# Substitutions in a minibinder against a Bacteroidales phage integrase protein

The target is a phage integrase SAM-like domain and Arm DNA-binding domain-containing protein from Bacteroidales, possibly represented here by a single domain.

Target sequence: MTNLCTKVTVRKRPIKNGQLSLYLDFYPAIRNPRTGKLSRREYLGIYIYAHPKEKFEVQYNKSMLQNAELIRCQRIQSIINQDFGFIDHTKGRESFIEYFREAMNESTNYRNWENAFKHFCNYAKGECCFDDITVEFCQGFLTHMLKLKTPSGGTMKASTANNNFGKLIAVIRRACI

Starting minibinder sequence: MLERFRRRIERDLERAGSKFEREALRVYLEFIQELMEEDPEALEKHPEFFARSYEALKRQLFR

Here is the predicted structure of the unmutated complex.
Amino acid sequence: MTNLCTKVTVRKRPIKNGQLSLYLDFYPAIRNPRTGKLSRREYLGIYIYAHPKEKFEVQYNKSMLQNAELIRCQRIQSIINQDFGFIDHTKGRESFIEYFREAMNESTNYRNWENAFKHFCNYAKGECCFDDITVEFCQGFLTHMLKLKTPSGGTMKASTANNNFGKLIAVIRRACI
Amino acid sequence: MLERFRRRIERDLERAGSKFEREALRVYLEFIQELMEEDPEALEKHPEFFARSYEALKRQLFR
């Protein structure tokens, strides 16, 4: 796992019949756990309408895109599970929150990073050292965000939660040896 | 058919082995429930489309 995947993106490719084929784009390429081969793309076998004309088509597209984002998150978690043993545990009691802040300050996408950092600090209740970072802890962060209520009474969108989770993954990978 | 399809999704949801699988099935179930309220005839008009789309989703969840 020397080439850590830092970005997973849901993409749409036009096909015949006015449909879009959904796939995941990995940067850099990952090893497909089912085939063992390196790949930049994973086609989901899920198709949506390119030009939805009826209400059910719009709602279907929304549902399938939400599910594509959840699959994106699951793939990120699978990559973490494979790479978890590379975190430098000699940092044990050092503040992971301060480390996250450093990564945020180095980012060119500061606004997106600031939002992820805010939610992470809320989840960790302002205290988190490197020893606290486990698979279960990271999964708990995602679950926490998916349960958050918006002012409108709904819950946080899966795409927002997945994007924030991706920033946590990026920080963890930055900390790997 | 519609009620039977919904019950099948609900059983799959209860049997799901991971939080990810349950969350994804819940998203699809909410779509079906919303559709049953807003356009119940859509499911009856396109039963094989919804069955195929659900099976495609399941293939991704249980890989």

Every structure and outcome below comes from computation, with no assay behind it.

## 1. E23N/A24K/F50K

With E23N/A24K/F50K, the binder is predicted to bind the target less avidly than the starting design, which stays the reference. In the reference, binder Glu23 rests against target Leu70, the backbone of binder Ala24 hydrogen-bonds to target Asn67, and binder Phe50 meets target Phe56. The candidate cannot be placed reliably on the target. Lysine may be too long at position 24 in helix 2, or too polar at position 50 in helix 4, but the effects cannot be separated.

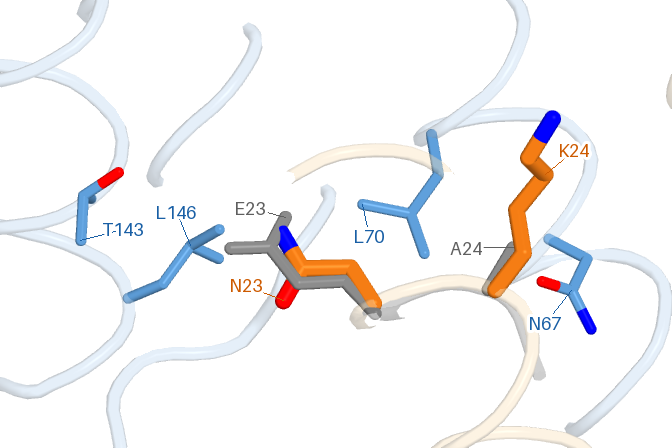
A24K and E23N overlaid on the reference pose, with old side chains gray, new ones orange, and target residues, including Asn67 and Leu70, blue. Each close-up shows one of several predicted models, with close polar atoms joined by dashes; the discussion ignores those that don't recur across predictions.

## 2. F20Q/L57H/Q60Y

Binding to the target is computed for F20Q/L57H/Q60Y, and the result is approximate parity with the reference, which is kept. Binder Gln20 and His57 retain their predecessors' contacts with target Gln74 and Asn67, respectively, and add hydrogen bonds to them. Binder Tyr60 still touches target Leu44 but gives up the glutamine's hydrogen bonds and its contact with target Ile71. The pose shifts, and binder Arg63 loses its salt bridge to target Glu42. The gains and losses may cancel.

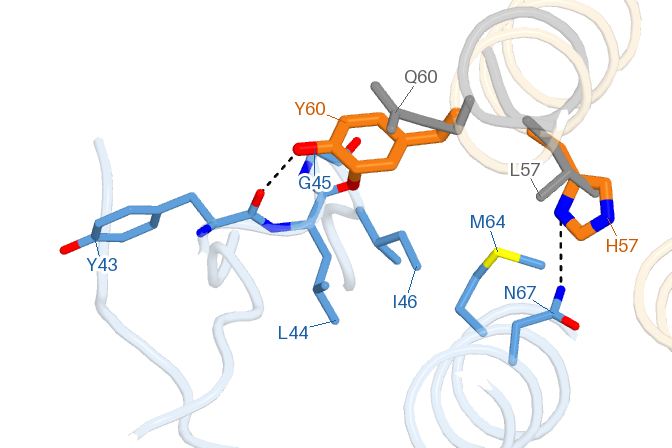
Q60Y and L57H, with the old binder overlaid on the new pose, near target Leu44, Met64 and Asn67.

## 3. E34R

Candidate E34R, modelled against the target, shows essentially no change in affinity. Binder Glu34 in helix 2 only grazes target Gln59, whereas arginine lies against it. Contacts also appear elsewhere, including binder Phe49 with target Tyr47 and binder Ala56 with target Gly45. The added contacts bring no clear benefit, and the substitution is not kept.

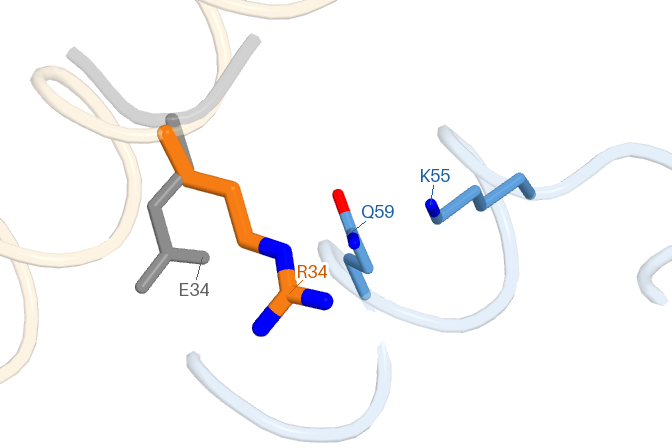
E34R beside target Lys55 and Gln59.

## 4. Q60R

With Q60R, the binder is expected to hold the target less tightly. Binder Gln60 in helix 4 sits against target Leu44 and Ile71 and hydrogen-bonds to the Leu44 backbone and to target Arg75. No dependable pose emerges with arginine. A longer, positive side chain could crowd this site or be repelled by target Arg75. The starting design remains the reference.

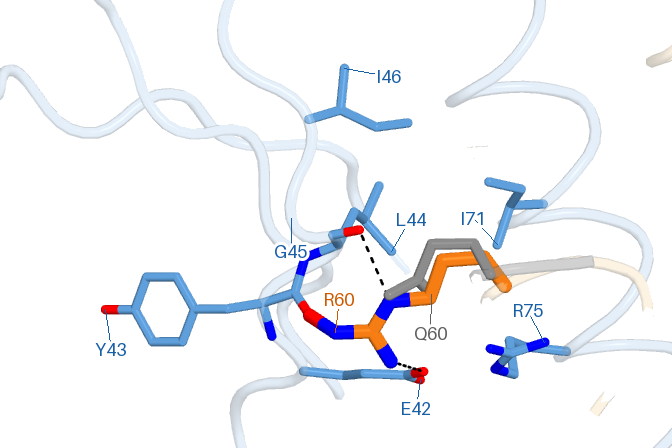
Q60R among target Glu42, Leu44, Ile71 and Arg75.

## 5. F20V/F31T/A56T

For F20V/F31T/A56T, predicted binding is a loss relative to the reference, so none of these substitutions is kept. In helix 2, binder Phe20 covers target Gln74 and binder Phe31 spans target Gln59, Tyr60 and Ser63. Binder Ala56 in helix 4 hardly reaches target Gly45. The candidate's placement is uncertain. Exchanging broad aromatic rings for short branched side chains plausibly removes useful packing, though no single substitution can be blamed.

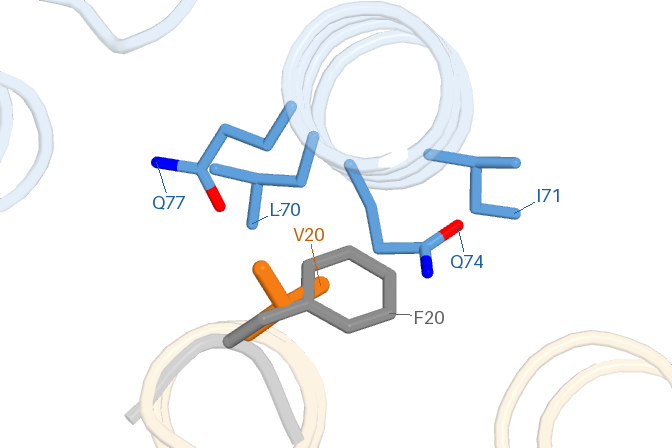
F20V overlaid on the reference pose, near target Leu70, Ile71, Gln74 and Gln77.

## 6. F20E

Candidate F20E, assessed against the target, shows a loss in predicted affinity and is set aside. Glutamate replaces the binder ring that lies on target Gln74, and the resulting complex is too uncertain to read. The similarly sized, neutral glutamine is tolerated here in candidate 2, albeit with other substitutions. This suggests that the cost of partly burying a charge may matter along with the missing ring.

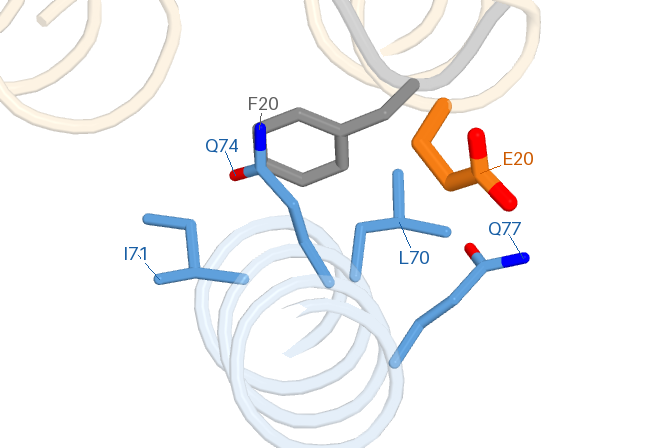
F20E facing target Leu70, Ile71, Gln74 and Gln77.

## 7. Q60A

With Q60A, the binder is predicted to bind the target more avidly, and this candidate becomes the reference. Binder Ala60 still touches target Leu44, and its backbone hydrogen-bonds to target Arg75. The glutamine's side-chain hydrogen bonds disappear, while binder Leu61 gains contact with target Ile71.

Other changes look unfavorable: binder Arg63 loses its salt bridge to target Glu42, and binder Asp39 approaches the similarly charged target Glu54. The contacts therefore do not fully explain the gain. Alanine is compact and favors helices, so it may help the end of helix 4 settle against the target.

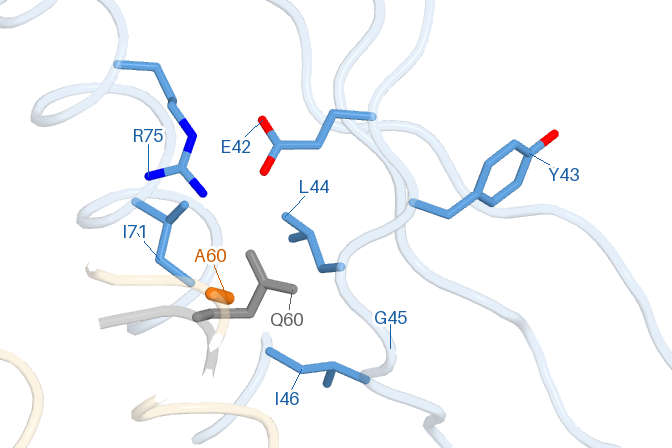
Q60A among target Glu42, Leu44, Ile71 and Arg75.

## 8. L61Y

Binding is computed for L61Y, and the result is a loss relative to the new reference. Tyrosine at binder position 61 touches target Ile71, as leucine does. Binder Ala60 now reaches Ile71 too, and the salt bridge from binder Arg63 to target Glu42 returns. On helix 2, however, binder Ala24 loses its backbone hydrogen bond to target Asn67, and binder Val27 leaves target Ser63. In this sequence, the larger ring seems to fit at the expense of helix 2. Leucine stays.

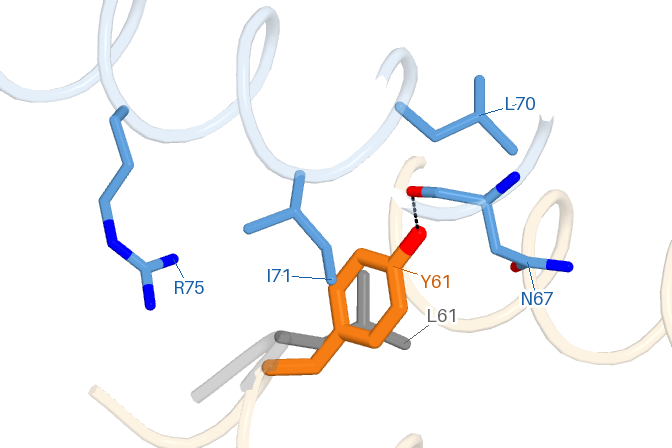
L61Y near target Asn67, Leu70, Ile71 and Arg75.

## 9. L57F

Candidate L57F, modelled against the target, shows a large loss in affinity and is dropped. Binder Leu57 in helix 4 lies against target Asn67, which helix 2 also contacts. The phenylalanine version has no trustworthy pose. Histidine is tolerated here within candidate 2, so a ring as such is probably acceptable. Phenylalanine is larger and cannot make the same hydrogen bond, which may suit this polar spot poorly.

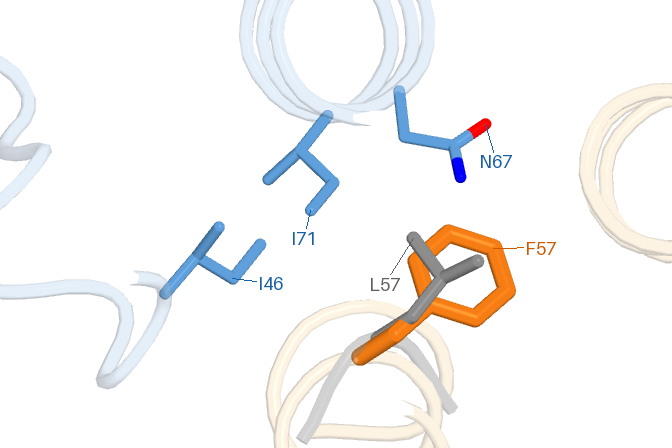
L57F near target Ile46, Asn67 and Ile71.

## 10. L61R

With L61R, the binder is expected to bind far less avidly, and the reference is unchanged. Binder Leu61 makes a nonpolar contact with target Ile71, while the arginine candidate cannot be positioned with confidence. A positive charge beside that hydrophobic residue, and near target Arg75, is a plausible cause that echoes Q60R.

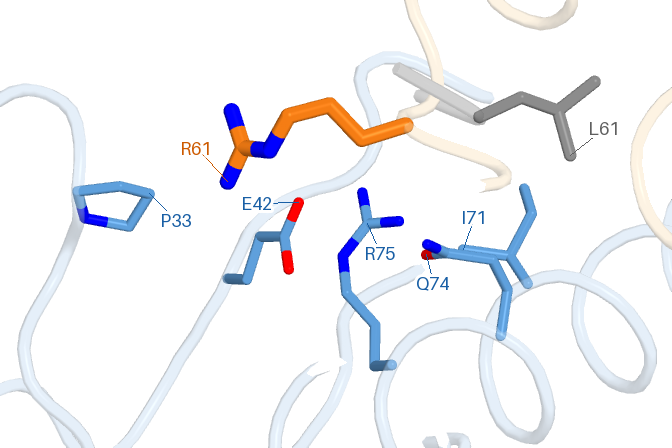
L61R overlaid on the reference pose, near target Glu42, Ile71, Gln74 and Arg75.

## 11. A24E

For A24E, computed binding falls far below that of the reference, so alanine is retained. At binder Ala24, helix 2 comes close enough for its backbone to hydrogen-bond to target Asn67. Glutamate yields no reliable complex. So close an approach probably leaves little room for a long, charged side chain, which would also fit the loss in candidate 1, where lysine occupies this position.

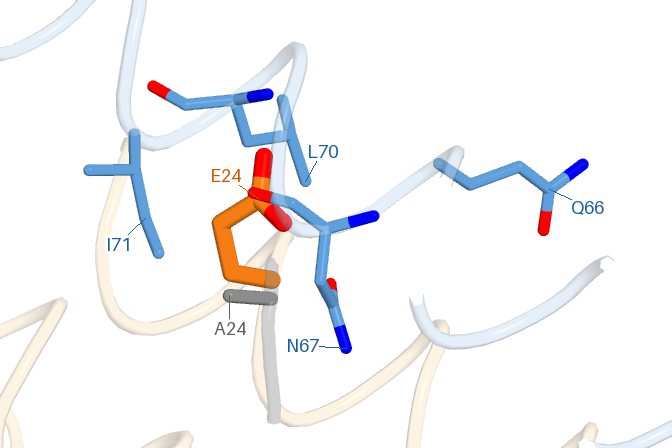
A24E overlaid on the reference pose, beside target Gln66, Asn67, Leu70 and Ile71.

## 12. A60N

Candidate A60N, assessed against the target, loses predicted affinity and is not kept. Binder Asn60 preserves the alanine's contacts, adds a hydrogen bond to the backbone of target Leu44 and reaches target Ile71. Meanwhile, binder Ala24 loses its bond to target Asn67 and binder Val27 parts from target Ser63, just as in candidate 8. Local gains on helix 4 again appear to be outweighed by poorer seating of helix 2.

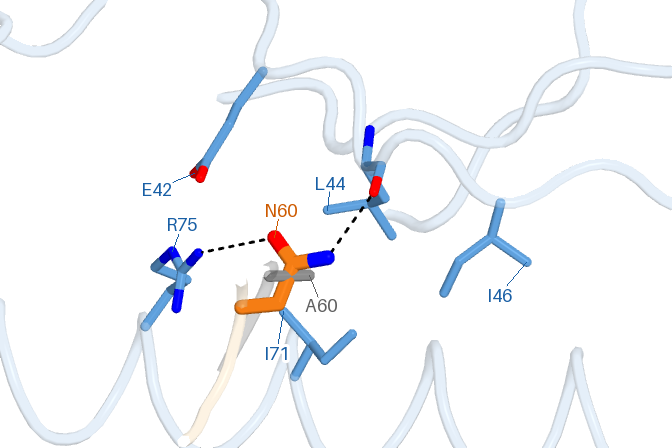
A60N among target Glu42, Leu44, Ile71 and Arg75.

## 13. V27F

With V27F, the binder is predicted to bind less tightly. Binder Val27 in helix 2 nestles against target Ser63, Gln66 and Asn67. Phenylalanine keeps only Gln66 of these and extends to target Leu70. The ring may be too large for the space that valine fills, and its new contact apparently does not compensate. Valine stays.

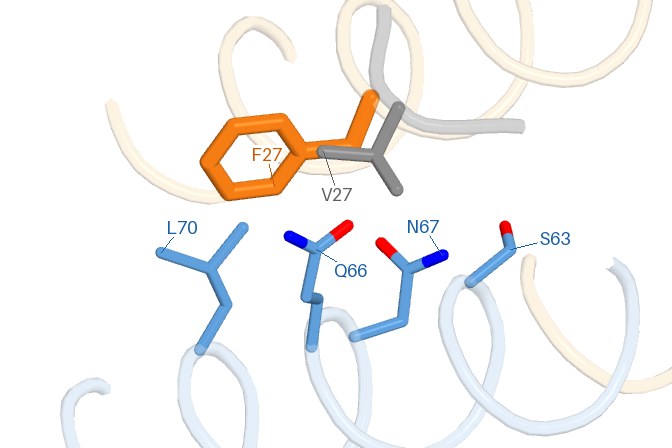
V27F against target Ser63, Gln66, Asn67 and Leu70.

## 14. F20Y/A24G/A42L

Binding is computed for F20Y/A24G/A42L, and the result is a gain over the reference. All three substitutions are carried forward alongside Q60A. Binder Tyr20 lies on target Cys73 and Gln74, without the contact that phenylalanine makes with target Gln77 in the outgoing reference. Binder Gly24 preserves the backbone hydrogen bond to target Asn67, and binder Leu42 in helix 3 meets target Phe56, as alanine does.

Elsewhere, binder Val27 and Leu35 lose touch with target Asn67 and Phe56, respectively, and binder Asp39 is no longer close to target Glu54. Glycine may permit a closer approach, and leucine may cover target Phe56 better, but the contacts give no clear explanation and no substitution can be credited alone.

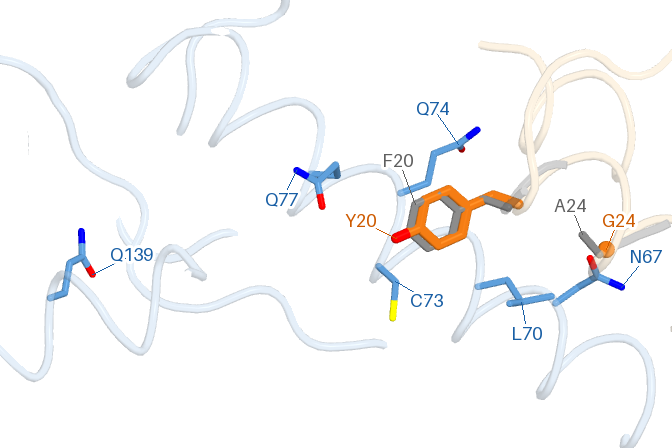
F20Y and A24G near target Asn67, Leu70, Cys73, Gln74 and Gln77.

## 15. Y20F/G24A/A60Q

Candidate Y20F/G24A/A60Q, modelled against the target, shows a large drop in affinity, and the reference stands. These reversions leave the starting sequence with only A42L. They affect the binder residues facing target Cys73 and Gln74, Asn67, and Leu44 and Arg75, and no convincing pose results. Binder Leu42 is evidently insufficient alone. Restoring Gln60 may contribute to the loss, given candidate 7, but its share is unknown.

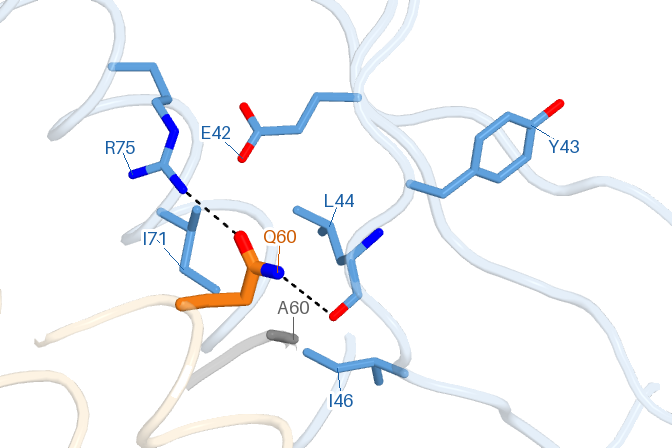
A60Q among target Glu42, Leu44, Ile71 and Arg75.

## 16. F31Y/L57M/L61M

With F31Y/L57M/L61M, the binder is expected to bind much less avidly, so the set is discarded. In the reference, binder Phe31 rests on target Gln59, Tyr60 and Ser63, binder Leu57 touches target Asn67, and the backbone of binder Leu61 hydrogen-bonds to target Gln74. The candidate's own contacts cannot be assigned reliably. The added hydroxyl may be hard to accommodate, or the flexible methionines may pack less firmly than leucines.

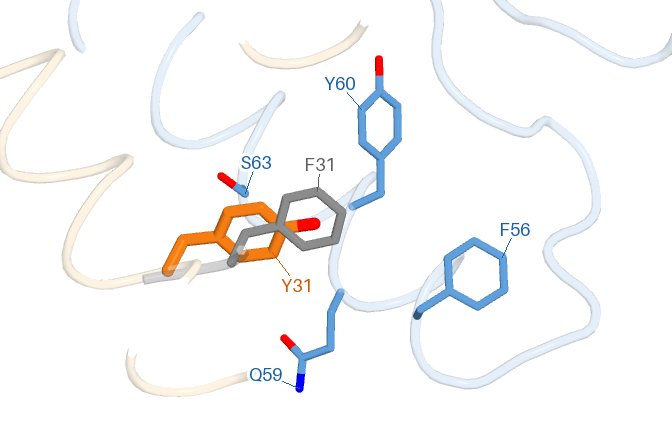
F31Y beside target Phe56, Gln59, Tyr60 and Ser63.

## 17. L61Y

For L61Y on the current reference, predicted binding is a gain, and the candidate becomes the new reference. Binder Tyr61 keeps the leucine's backbone hydrogen bond to target Gln74. It also lies against target Asn67, Leu70 and Ile71 and hydrogen-bonds to both the side chain and backbone of Asn67, a setting well suited to a ring tipped with a hydroxyl. Binder Ser18 gains a hydrogen bond to target Gln74 and binder Tyr20 reaches target Leu70, although binder Glu38 loses its hydrogen bond to target Gln59.

The same substitution is unfavorable in candidate 8, and the two sequences differ only by F20Y/A24G/A42L. One possibility is that binder Gly24 frees space near target Asn67 for the tyrosine, though no candidate isolates this.

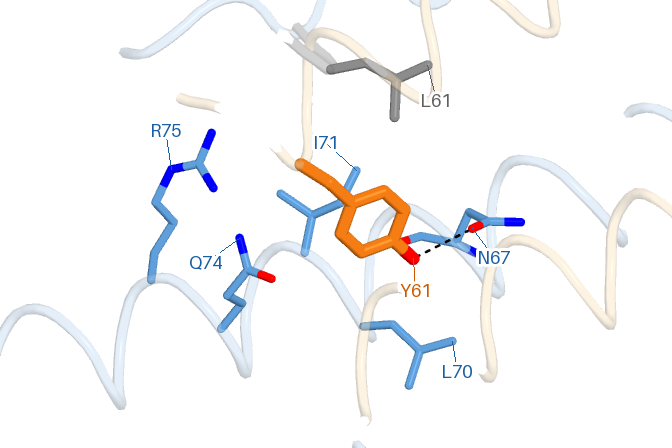
L61Y with target Asn67, Leu70, Ile71, Gln74 and Arg75.

## 18. E34R

Candidate E34R, assessed against the target, shows no appreciable change in predicted affinity. Binder Glu34 now hydrogen-bonds to target Gln59, whereas arginine only brushes it. As in candidate 3, reversing the charge matters little, which suggests a peripheral position where water can replace a polar partner. Glutamate is retained.

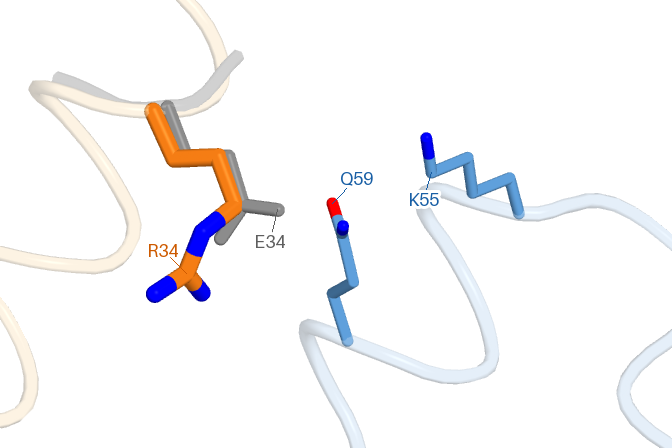
E34R near target Lys55 and Gln59.

## 19. V27I

With V27I, the binder is predicted to bind the target much as before, and the reference is kept. Binder Ile27 touches target Ser63 and Gln66, just as valine does. The site seems to accept a slightly longer branched side chain, but the extra carbon finds no new partner.

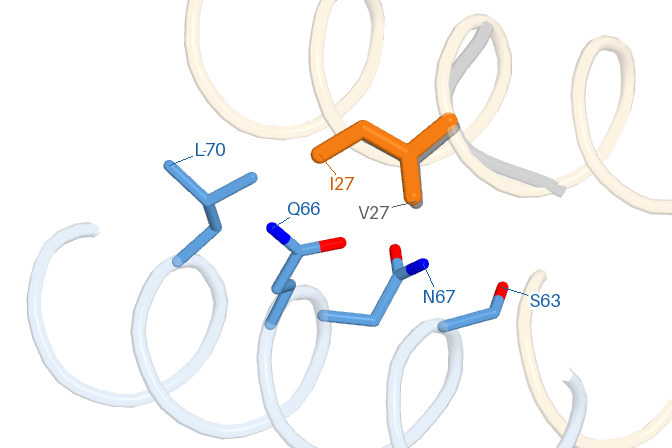
V27I against target Ser63, Gln66, Asn67 and Leu70.

## Final design

The best design is candidate 17, which carries F20Y/A24G/A42L/Q60A/L61Y. Its interface is modelled with confidence, and its predicted binding is far better than that of the starting design.

Final sequence: MLERFRRRIERDLERAGSKYEREGLRVYLEFIQELMEEDPELLEKHPEFFARSYEALKRAYFR

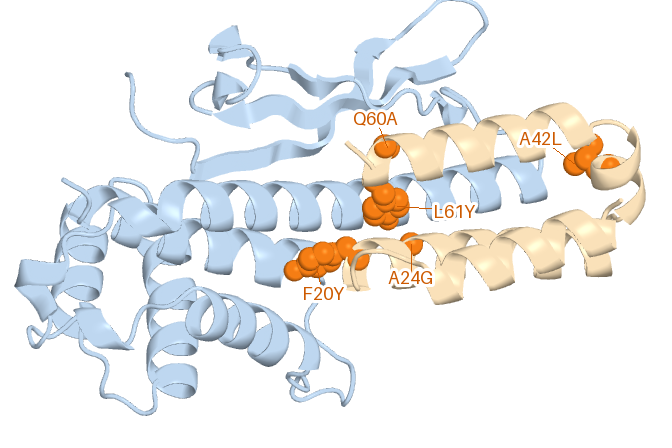
The whole final complex, with the target pale blue, the binder pale orange and side chains that differ from the start as orange spheres.

## What the predictions favor

The predictions favor a binder whose helices 2 and 4 lie along the target helix running from Lys55 to Gln77. At one end, binder Leu42 covers target Phe56, binder Phe31, Phe49 and Ser53 gather around target Tyr60, and binder Glu38 pairs with target Lys55. In the middle, binder Tyr28 meets target Met64 and binder Leu57 meets target Asn67. At the other end, an aromatic ring at binder position 20 covers target Leu70, Cys73 and Gln74, while binder Arg63 pairs with target Glu42 on a nearby strand. Several of these roles rest on the modelled structure alone.

Small side chains are favored where the binder backbone approaches the target: alanine at position 60, glycine at 24 (introduced with Tyr20 and Leu42), and valine or isoleucine at 27. In that setting, tyrosine at binder position 61 supplies both packing and hydrogen bonds around target Asn67.

The predictions disfavor glutamate at binder positions 20 and 24, arginine at 60 and 61, and phenylalanine at 27 and 57. They also argue against asparagine or glutamine at 60, despite the hydrogen bonds these offer. Added contacts on helix 4 appear worthwhile only when helix 2 stays seated against target Ser63 and Asn67.